# Mutations in a minibinder against an AcrR family regulator

The target was an AcrR family transcriptional regulator from Actinomycetospora.

Target sequence: MTDVSSRPLRADAARNHRAIVAAAREAFEEVGPDVPLEEVARRAGVGPSTLYRRFGGRDELVNAVFSEYFVETVEPLFSRVGAEPDPGRAVAVLVEGIARAFVHQRGILRAAKDAGAFTPELVLRFVGPMHDLVERAKEQGAVRSDLEARDLPAVAHMLASIAAPFGSEVEPRTWDRYLAFLVDGLTAGAERTALPPLPPPPRAEVAERLGCSDRSRT

Starting binder sequence: LKVKFKRFPNDEDYTRQADAVEDDAYDEIEELRREGSGAARARIRELIWFLLFWRVLRKILLFL

Computed backbone of the complex, before any changes:
């Protein structure tokens, strides 16, 4: 009995997809975002035409790789954050998780930047959960009332910067020290320096453009 | 002081790309406003949240 279904062709396509994505992940970290696609194909054990047929080009490959990495890194982080019953601690878990992604996922993040993979669709997947967490933490008095969700990636980047310039691992107690220092600045307190406001919401800009909309009709 | 100075102020390719992302979002908002439906208003709110976050994120990404 011979299997005459198209199942071997679909199984080959799935194996090629996984092999190419895995090879690209390694290549972006090891070589950088500019690694030739021919080298990715060689690492994956496929011909360059097969890679091009599957993904279409560099940007599409980077988007597929980054999407997979985002799911593997971001979803477990938000699960840990959601499992934390103390919203102040949940904010700290989130800040550290983002900082570790900036440190350990630099190759993929750089490739994603160059490929334009930070689309509205992708970015909005974590903006809502961050906003909801910050608002809950403010309601419960766990964090300062002037904290905004968009502060969290900025604070995480500040922490990550102690690792990035030197290319070496940060001693764990030093990391913990600056994590604590930064997170303490996010907590509620009786005597806090008032934060300068962040730029006005895009809604104010959008309302202005709507009020003057005739300038942009073309 | 001079370490990567040229990269910080003049990564023009990335800046143009990041500006295009904002321009595309504003263009979509303008089109959705002309449509006026409830779904269009919901999408506009999403794009406004994206733009708010993007202004912070695009700066962080410049230094990665």
């Amino acid at each position: 009995m011979t299997d005459v279904s198209s199942r071997p062709l679909r199984a080959d396509a799935a194996r090629n997809h996984r092999a190419i994505v895995a090879a690209a992940r390694e290549a972006f970290e090891e070589v950088g975002p500019d690694v030739p696609l021919e080298e990715v194909a060689r690492r994956a054990g496929v011909g360059p035409s097969t890679l091009y047929r599957r993904f279409g080009g560099r940007d599409e490959l980077v988007n597929a790789v980054f999407s997979e990495y985002f799911v593997e890194t971001v979803e477990p982080l938000f699960s840990r954050v959601g499992a934390e019953p103390d919203p102040g601690r949940a904010v700290a878990v989130l800040v550290e998780g983002i900082a570790r992604a900036f440190v350990h996922q630099r190759g993929i993040l750089r490739a994603a930047k160059d490929a334009g993979a930070f689309t509205p669709e992708l970015v909005l997947r974590f903006v809502g959960p961050m906003h909801d967490l910050v608002e809950r933490a403010k309601e419960q008095g766990a964090v300062r009332s002037d904290l905004e969700a968009r502060d969290l990636p900025a604070v995480a980047h500040m922490l990550a910067s102690i690792a990035a310039p030197f290319g070496s691992e940060v001693e764990p107690r030093t990391w913990d020290r600056y994590l604590a220092f930064l997170v303490d600045g996010l907590t509620a307190g009786a005597e806090r320096t008032a934060l300068p406001p962040l730029p006005p919401p895009p809604r104010a800009e959008v309302a202005e453009r709507l009020g003057c909309s005739d300038r942009s009709r073309t | 002081l001079k370490v990567k100075f040229k990269r910080f102020p003049n990564d023009e390719d990335y800046t143009r790309q990041a500006d295009a992302v904002e321009d595309d979002a504003y263009d979509e908002i303008e089109e959705l406003r002309r449509e006026g439906s409830g779904a269009a208003r919901a999408r506009i709110r999403e794009l406004i949240w994206f733009l708010l976050f993007w202004r912070v994120l695009r700066k962080i990404l410049l230094f990665l």

All structures and binding outcomes described here were computed predictions, not measurements.

## Phe50→Lys + Leu64→Phe

These mutations were predicted to impair binding severely, so the starting design remained the template, the best binder so far. Its Phe50, on helix 2, had rested against the target's Pro120, Val123 and Leu124, while its terminal Leu64 had touched target Leu109 and made backbone hydrogen bonds to Arg106 and Arg110. The variant could not be placed reliably. A charge facing that nonpolar patch was plausibly costly, but the bulkier terminus may also have mattered.

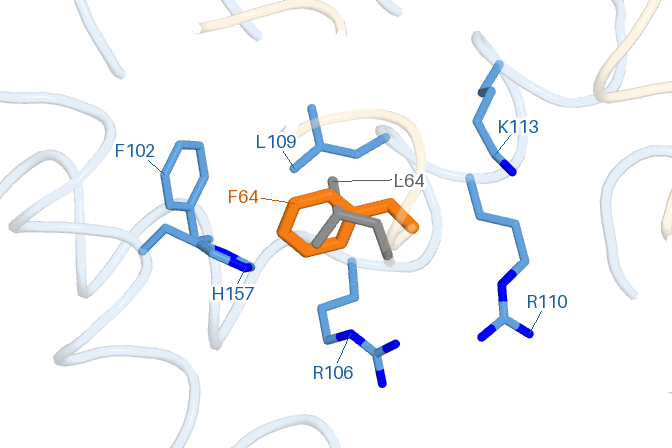
Leu64→Phe, with the old side chain gray, the new one orange, and target residues including Arg106, Leu109 and Arg110 blue. The close-ups each come from a single predicted structure, whose polar contacts are dashed; the description keeps to bonds found in a majority of the models.

## Phe50→Ile + Leu52→Lys

This variant was expected to bind less avidly than the template. Ile50 reached the same target residues as phenylalanine, though a smaller, branched side chain may have covered them less well. Lys52 kept the target's Arg150 and Pro201 but lost Pro202. Either mutation could have been responsible.

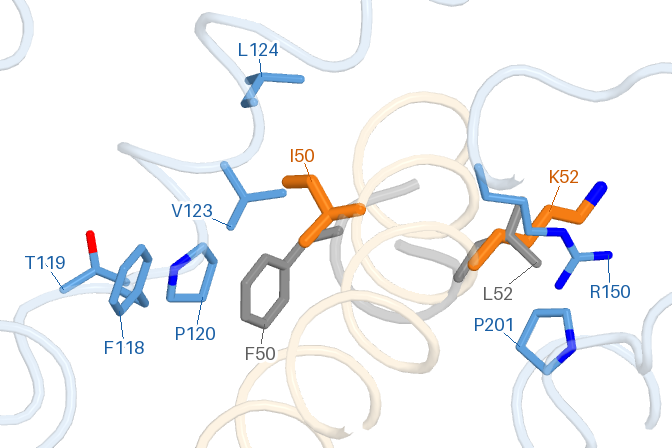
Phe50→Ile + Leu52→Lys beside target Pro120, Val123, Leu124, Arg150 and Pro201.

## Leu52→Tyr + Arg55→Tyr

The two tyrosines left predicted binding about the same, and the template stayed. Tyr52 gained a hydrogen bond to target Glu208, whereas Tyr55 traded a salt bridge with target Glu205 for contact with Pro199, Pro201 and Pro202. The binder shifted, and its Asp23 paired with target Arg203. Gains and losses apparently cancelled.

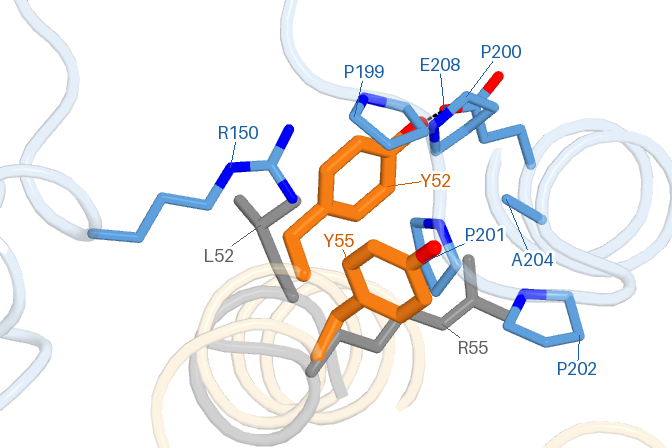
Leu52→Tyr + Arg55→Tyr with target Arg150, Pro199 to Pro202, and Glu208.

## Phe5→Met + Phe8→Ala

This change helped predicted binding greatly, and the variant became the template. Neither phenylalanine in the binder's N-terminal loop had held a steady contact. In the new, shifted pose, Met5 lay against target Gly116, Ala8 formed a backbone-to-backbone hydrogen bond with target Asp114, and Leu1 reached target Pro120. Removing bulky rings may have let the loop settle onto the target, although neither mutation was tested alone.

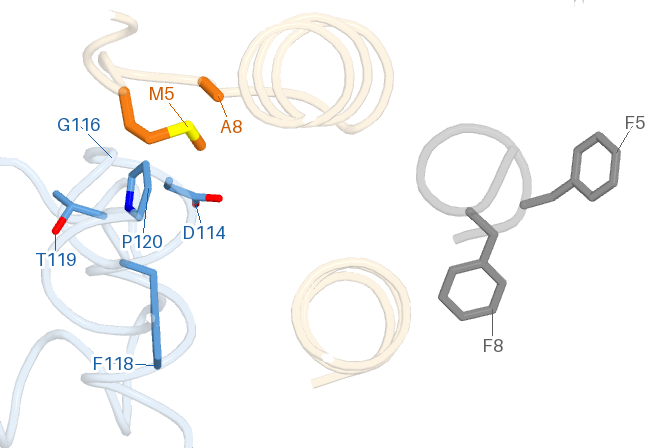
Phe5→Met + Phe8→Ala near target Asp114, Gly116 and Pro120, with the old binder laid onto the new pose.

## Arg7→Glu + Glu30→Trp

This pair was likely a major setback. The binder's Arg7 had formed a salt bridge with target Asp59, despite lying near Arg58; Glu7 held no steady contact. Trp30, on helix 1, found target Leu210 and Arg217, but the pose moved and the binder's Leu1, Met5 and Ala8 lost their new contacts. Reversing the charge opposite an aspartate may have helped dislodge the loop.

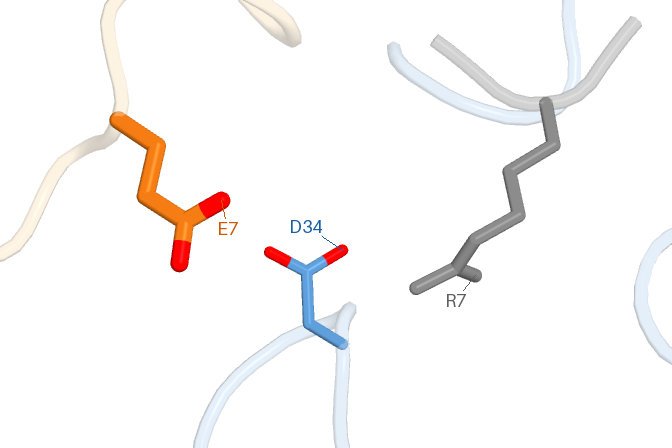
Arg7→Glu with target Asp34, the old binder superimposed on the new pose.

## Leu1→Ala + Leu47→Phe

The prediction here was a large impairment. The binder's Leu1 had leaned on target Pro120 and Leu124, and the short Ala1 held neither. Phe47 turned a glancing contact with target Leu124 into a fuller one, but the binder's Trp49 and Trp54 lost target Val127 and Val123, respectively. The added ring apparently could not offset the nonpolar contact lost elsewhere.

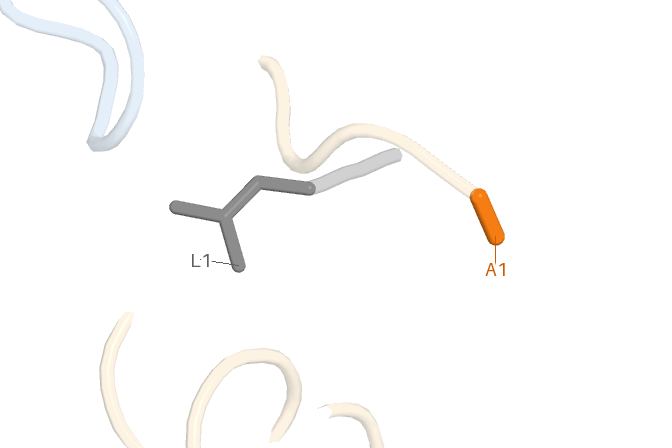
Leu1→Ala, with the old binder laid onto the new pose and no target residue near enough to draw.

## Ile29→Val + Arg43→Ser + Leu57→Tyr

This binder was expected to bind far less avidly than the template. Val29 and Ser43 gave up faint contacts with target Leu210 and Leu124, respectively. Tyr57 pressed against target Phe118 and Val123, which leucine had only grazed. Its hydroxyl may have suited that nonpolar surface poorly, but the contacts did not clearly explain so large a drop.

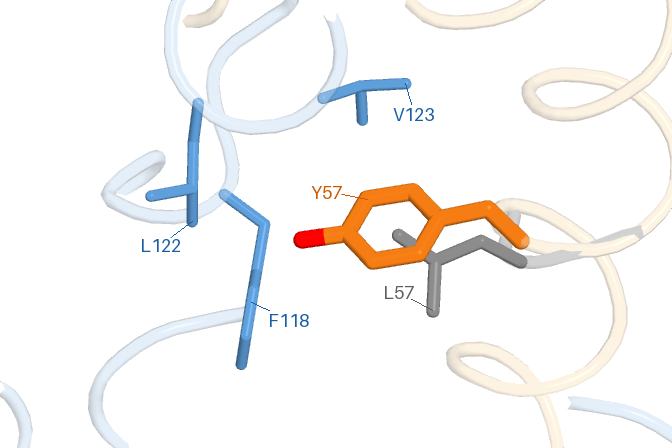
Leu57→Tyr beside target Phe118, Leu122 and Val123.

## Leu1→Tyr + Phe53→Trp

These mutations rendered the binder less potent in the prediction. Tyr1 kept target Pro120 but lost Leu124. Trp53 retained target Val127, Met130 and Pro153 while exchanging Val123 for Ala149 and Arg150. The pose shifted, breaking the hydrogen bond from binder Ala8 to target Asp114. The larger rings may have fitted only by displacing the binder.

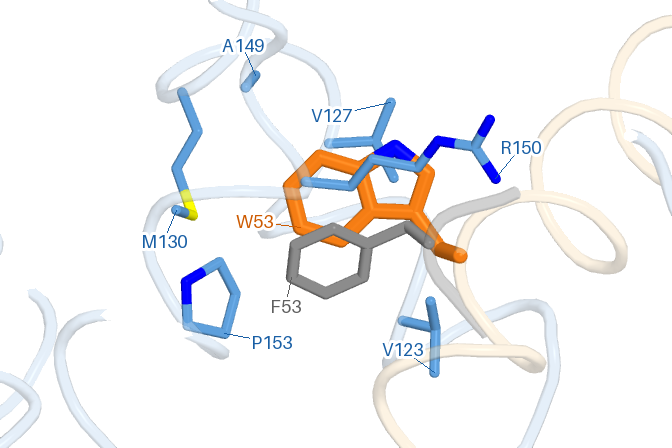
Phe53→Trp among target Val123, Val127, Met130, Ala149, Arg150 and Pro153.

## Leu1→Tyr + Leu61→Phe

This change hurt modelled binding. Phe61 kept leucine's neighbours, target Lys113 and Phe118, and added a backbone hydrogen bond to Lys113. However, Tyr1 had no steady partner, and the binder's Met5 and Ala8 let go of target Gly116 and Asp114. A loosened N-terminal loop was a plausible cause, whichever mutation produced it.

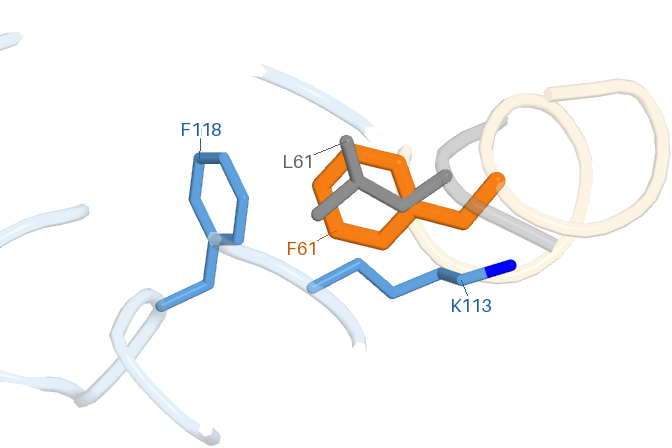
Leu61→Phe next to target Lys113 and Phe118.

## Val21→Met + Glu46→Lys

This variant was likely a setback. Met21, on helix 1, added target Thr119 to an existing contact with Pro120, but Lys46 only brushed target Leu124, where glutamate had sat snugly. The binder's Arg33 also approached the like-charged target Arg209, and its Leu64 lost a backbone hydrogen bond to target Arg110. Several small costs may have added up.

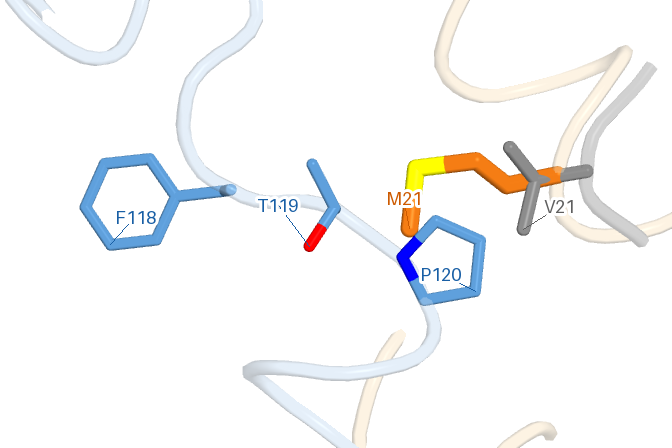
Val21→Met with target Phe118, Thr119 and Pro120.

## Leu52→Lys + Phe63→Gln

This pair was a probable improvement and was carried into the template. Phe63 had only skimmed target Arg106 and His157, whereas the amide of Gln63 hydrogen-bonded to that histidine. Next door, Leu64 gained a backbone hydrogen bond to target Arg106. Lys52 kept contact with target Arg150 and Pro201, despite sharing the arginine's charge. The new hydrogen bonds offered the simplest explanation, though Gln63 was not tested alone. Lys52 had also appeared in a losing variant, a reminder that a pair's outcome cannot be assigned to each member.

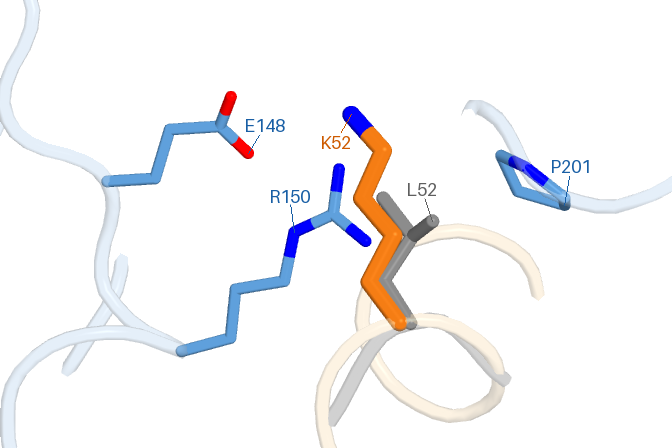
Leu52→Lys near target Glu148, Arg150 and Pro201.

## Arg7→Leu + Phe50→Met

This variant was expected to bind less avidly than the new template. Met50 preserved the contacts with target Pro120, Val123 and Leu124, but Leu7 lost target Asp59. The pose shifted, and the binder's Leu1 and Met5 lost their partners. As with Glu7, removing the arginine may have released the loop, though flexible methionine could also have been a poorer fit than phenylalanine.

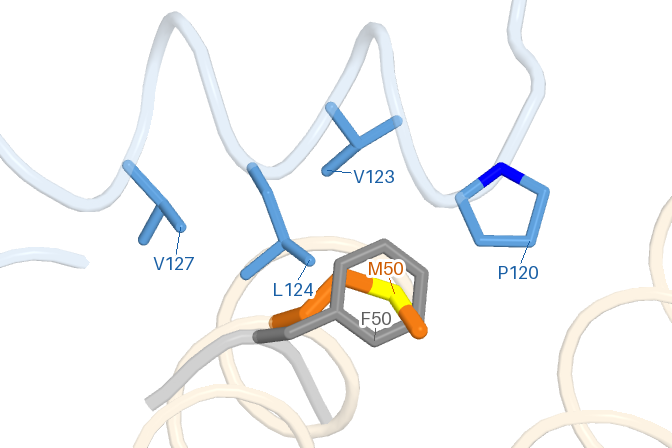
Phe50→Met beside target Pro120, Val123, Leu124 and Val127.

## Met5→Ser + Tyr26→Ile

These mutations lowered the binder's predicted potency. Ser5 lost methionine's contact with target Gly116, and Ile26 touched target Val206 where tyrosine had met Pro202. The binder's Leu1 and Arg7 also disengaged. Helix 2 gained some nonpolar contact, apparently too little to compensate for the loop.

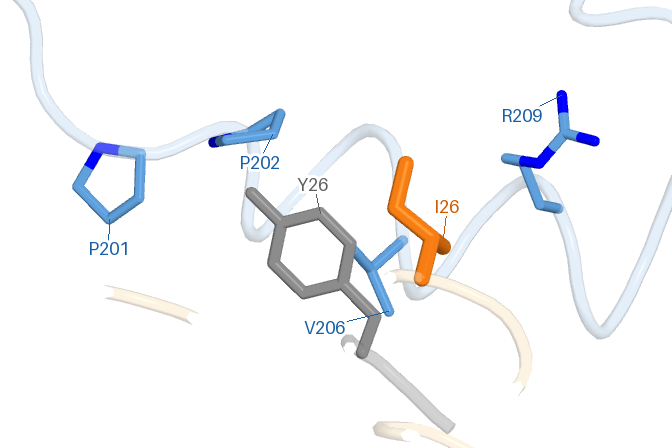
Tyr26→Ile with target Pro201, Pro202, Val206 and Arg209.

## Glu46→Tyr + Leu62→Phe

This change hurt computed binding. Tyr46 kept contact with target Leu124 and added hydrogen bonds to the backbone there and at Gly128, while Phe62, like leucine, merely grazed target Lys113. The binder's Leu64 lost its hydrogen bond to target Arg106, but on balance the contacts did not explain the decline.

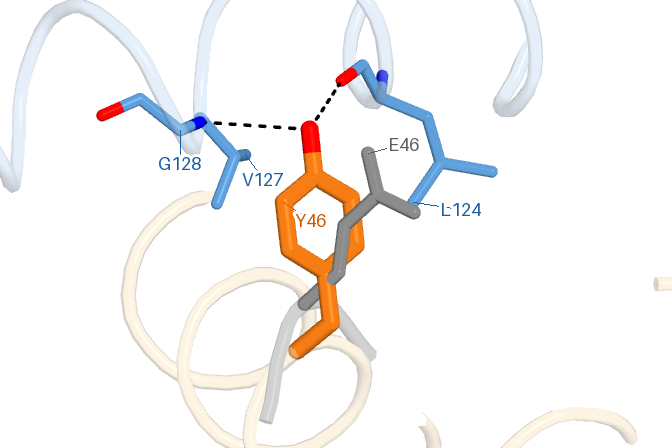
Glu46→Tyr alongside target Leu124, Val127 and Gly128.

## Tyr14→Phe + Ala42→Lys + Phe53→Leu

This variant was likely an improvement and became the template. Phe14 stayed against target Lys113, and position 42 still had no steady contact. Leu53 kept target Val127, Met130 and Pro153, exchanging Arg150 for nonpolar Val123. Elsewhere, the binder's Asp11 formed a salt bridge with target Lys113, its Met5 reached target Pro120, and its Trp54 met target Phe118. The smaller leucine may have seated helix 2 better, but the three effects could not be separated.

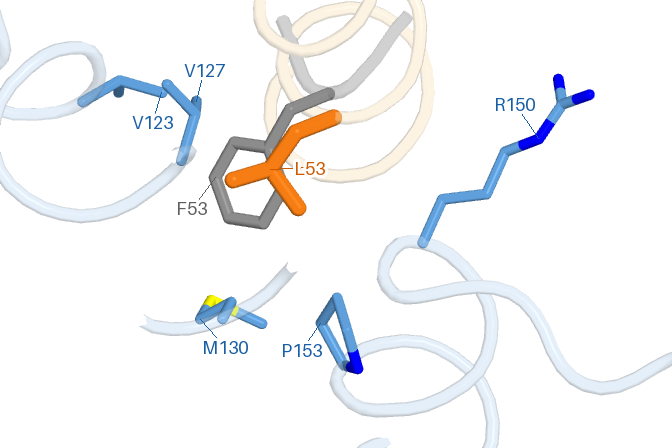
Phe53→Leu among target Val123, Val127, Met130, Arg150 and Pro153.

## Asp24→Glu + Ile60→Met + Leu62→Trp

These mutations were a probable impairment. Position 24 remained without a steady partner, Met60 touched target Phe102, Pro153 and His157 as isoleucine had, and Trp62 made a backbone hydrogen bond to target Lys113. The cost may have arisen elsewhere: the binder's Met5 lost target Pro120, and its Trp54 lost target Phe118 and Thr119.

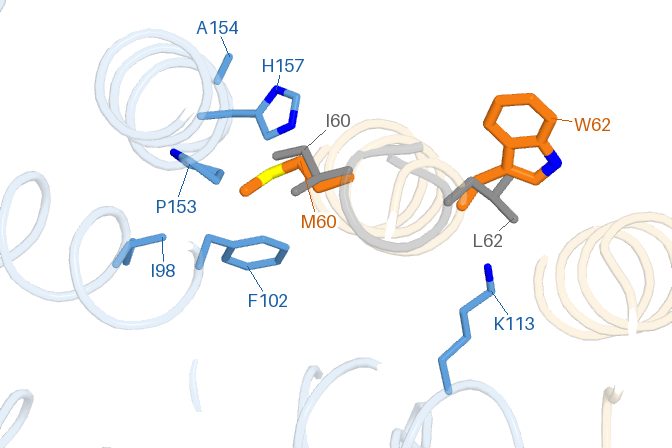
Ile60→Met + Leu62→Trp with target Phe102, Lys113, Pro153 and His157.

## The best design and what the target favored

The best design combined Phe5→Met + Phe8→Ala + Tyr14→Phe + Ala42→Lys + Leu52→Lys + Phe53→Leu + Phe63→Gln. It was predicted to bind far better than the start, with a confidently modelled interface.

Final binder sequence: LKVKMKRAPNDEDFTRQADAVEDDAYDEIEELRREGSGAARKRIRELIWFLKLWRVLRKILLQL

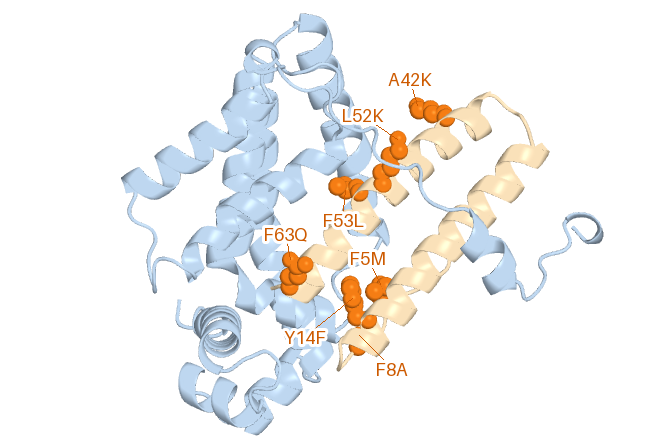
The final complex, with the target pale blue, the binder pale orange, and side chains that differ from the start as orange spheres.

The predictions favored a nonpolar face on binder helix 2. Trp49, Phe50, Leu53, Trp54 and Leu57 covered the target's surface from Phe118 to His131, while Val56 and Ile60 met target Pro153. At the binder's C-terminus, the favored arrangement included hydrogen bonds from Gln63 to target His157 and from the Leu64 backbone to target Arg106. On helix 1, acidic Asp11 and aromatic Phe14 engaged target Lys113, and Tyr26 lay along target Pro201 to Arg203.

They also favored a closely held N-terminal loop on the binder: aliphatic Leu1 and flexible Met5 near target Pro120, positive Arg7 opposite target Asp59, and small Ala8 with its backbone bonded to target Asp114.

Because mutations always came in groups, the warnings remained inferences. The predictions disfavored variants that loosened this loop, replaced the binder's Leu1, Arg7 or Phe50, or put larger rings at its positions 53 and 57. Extra contact at a mutated residue often brought no predicted benefit when established contacts were lost elsewhere.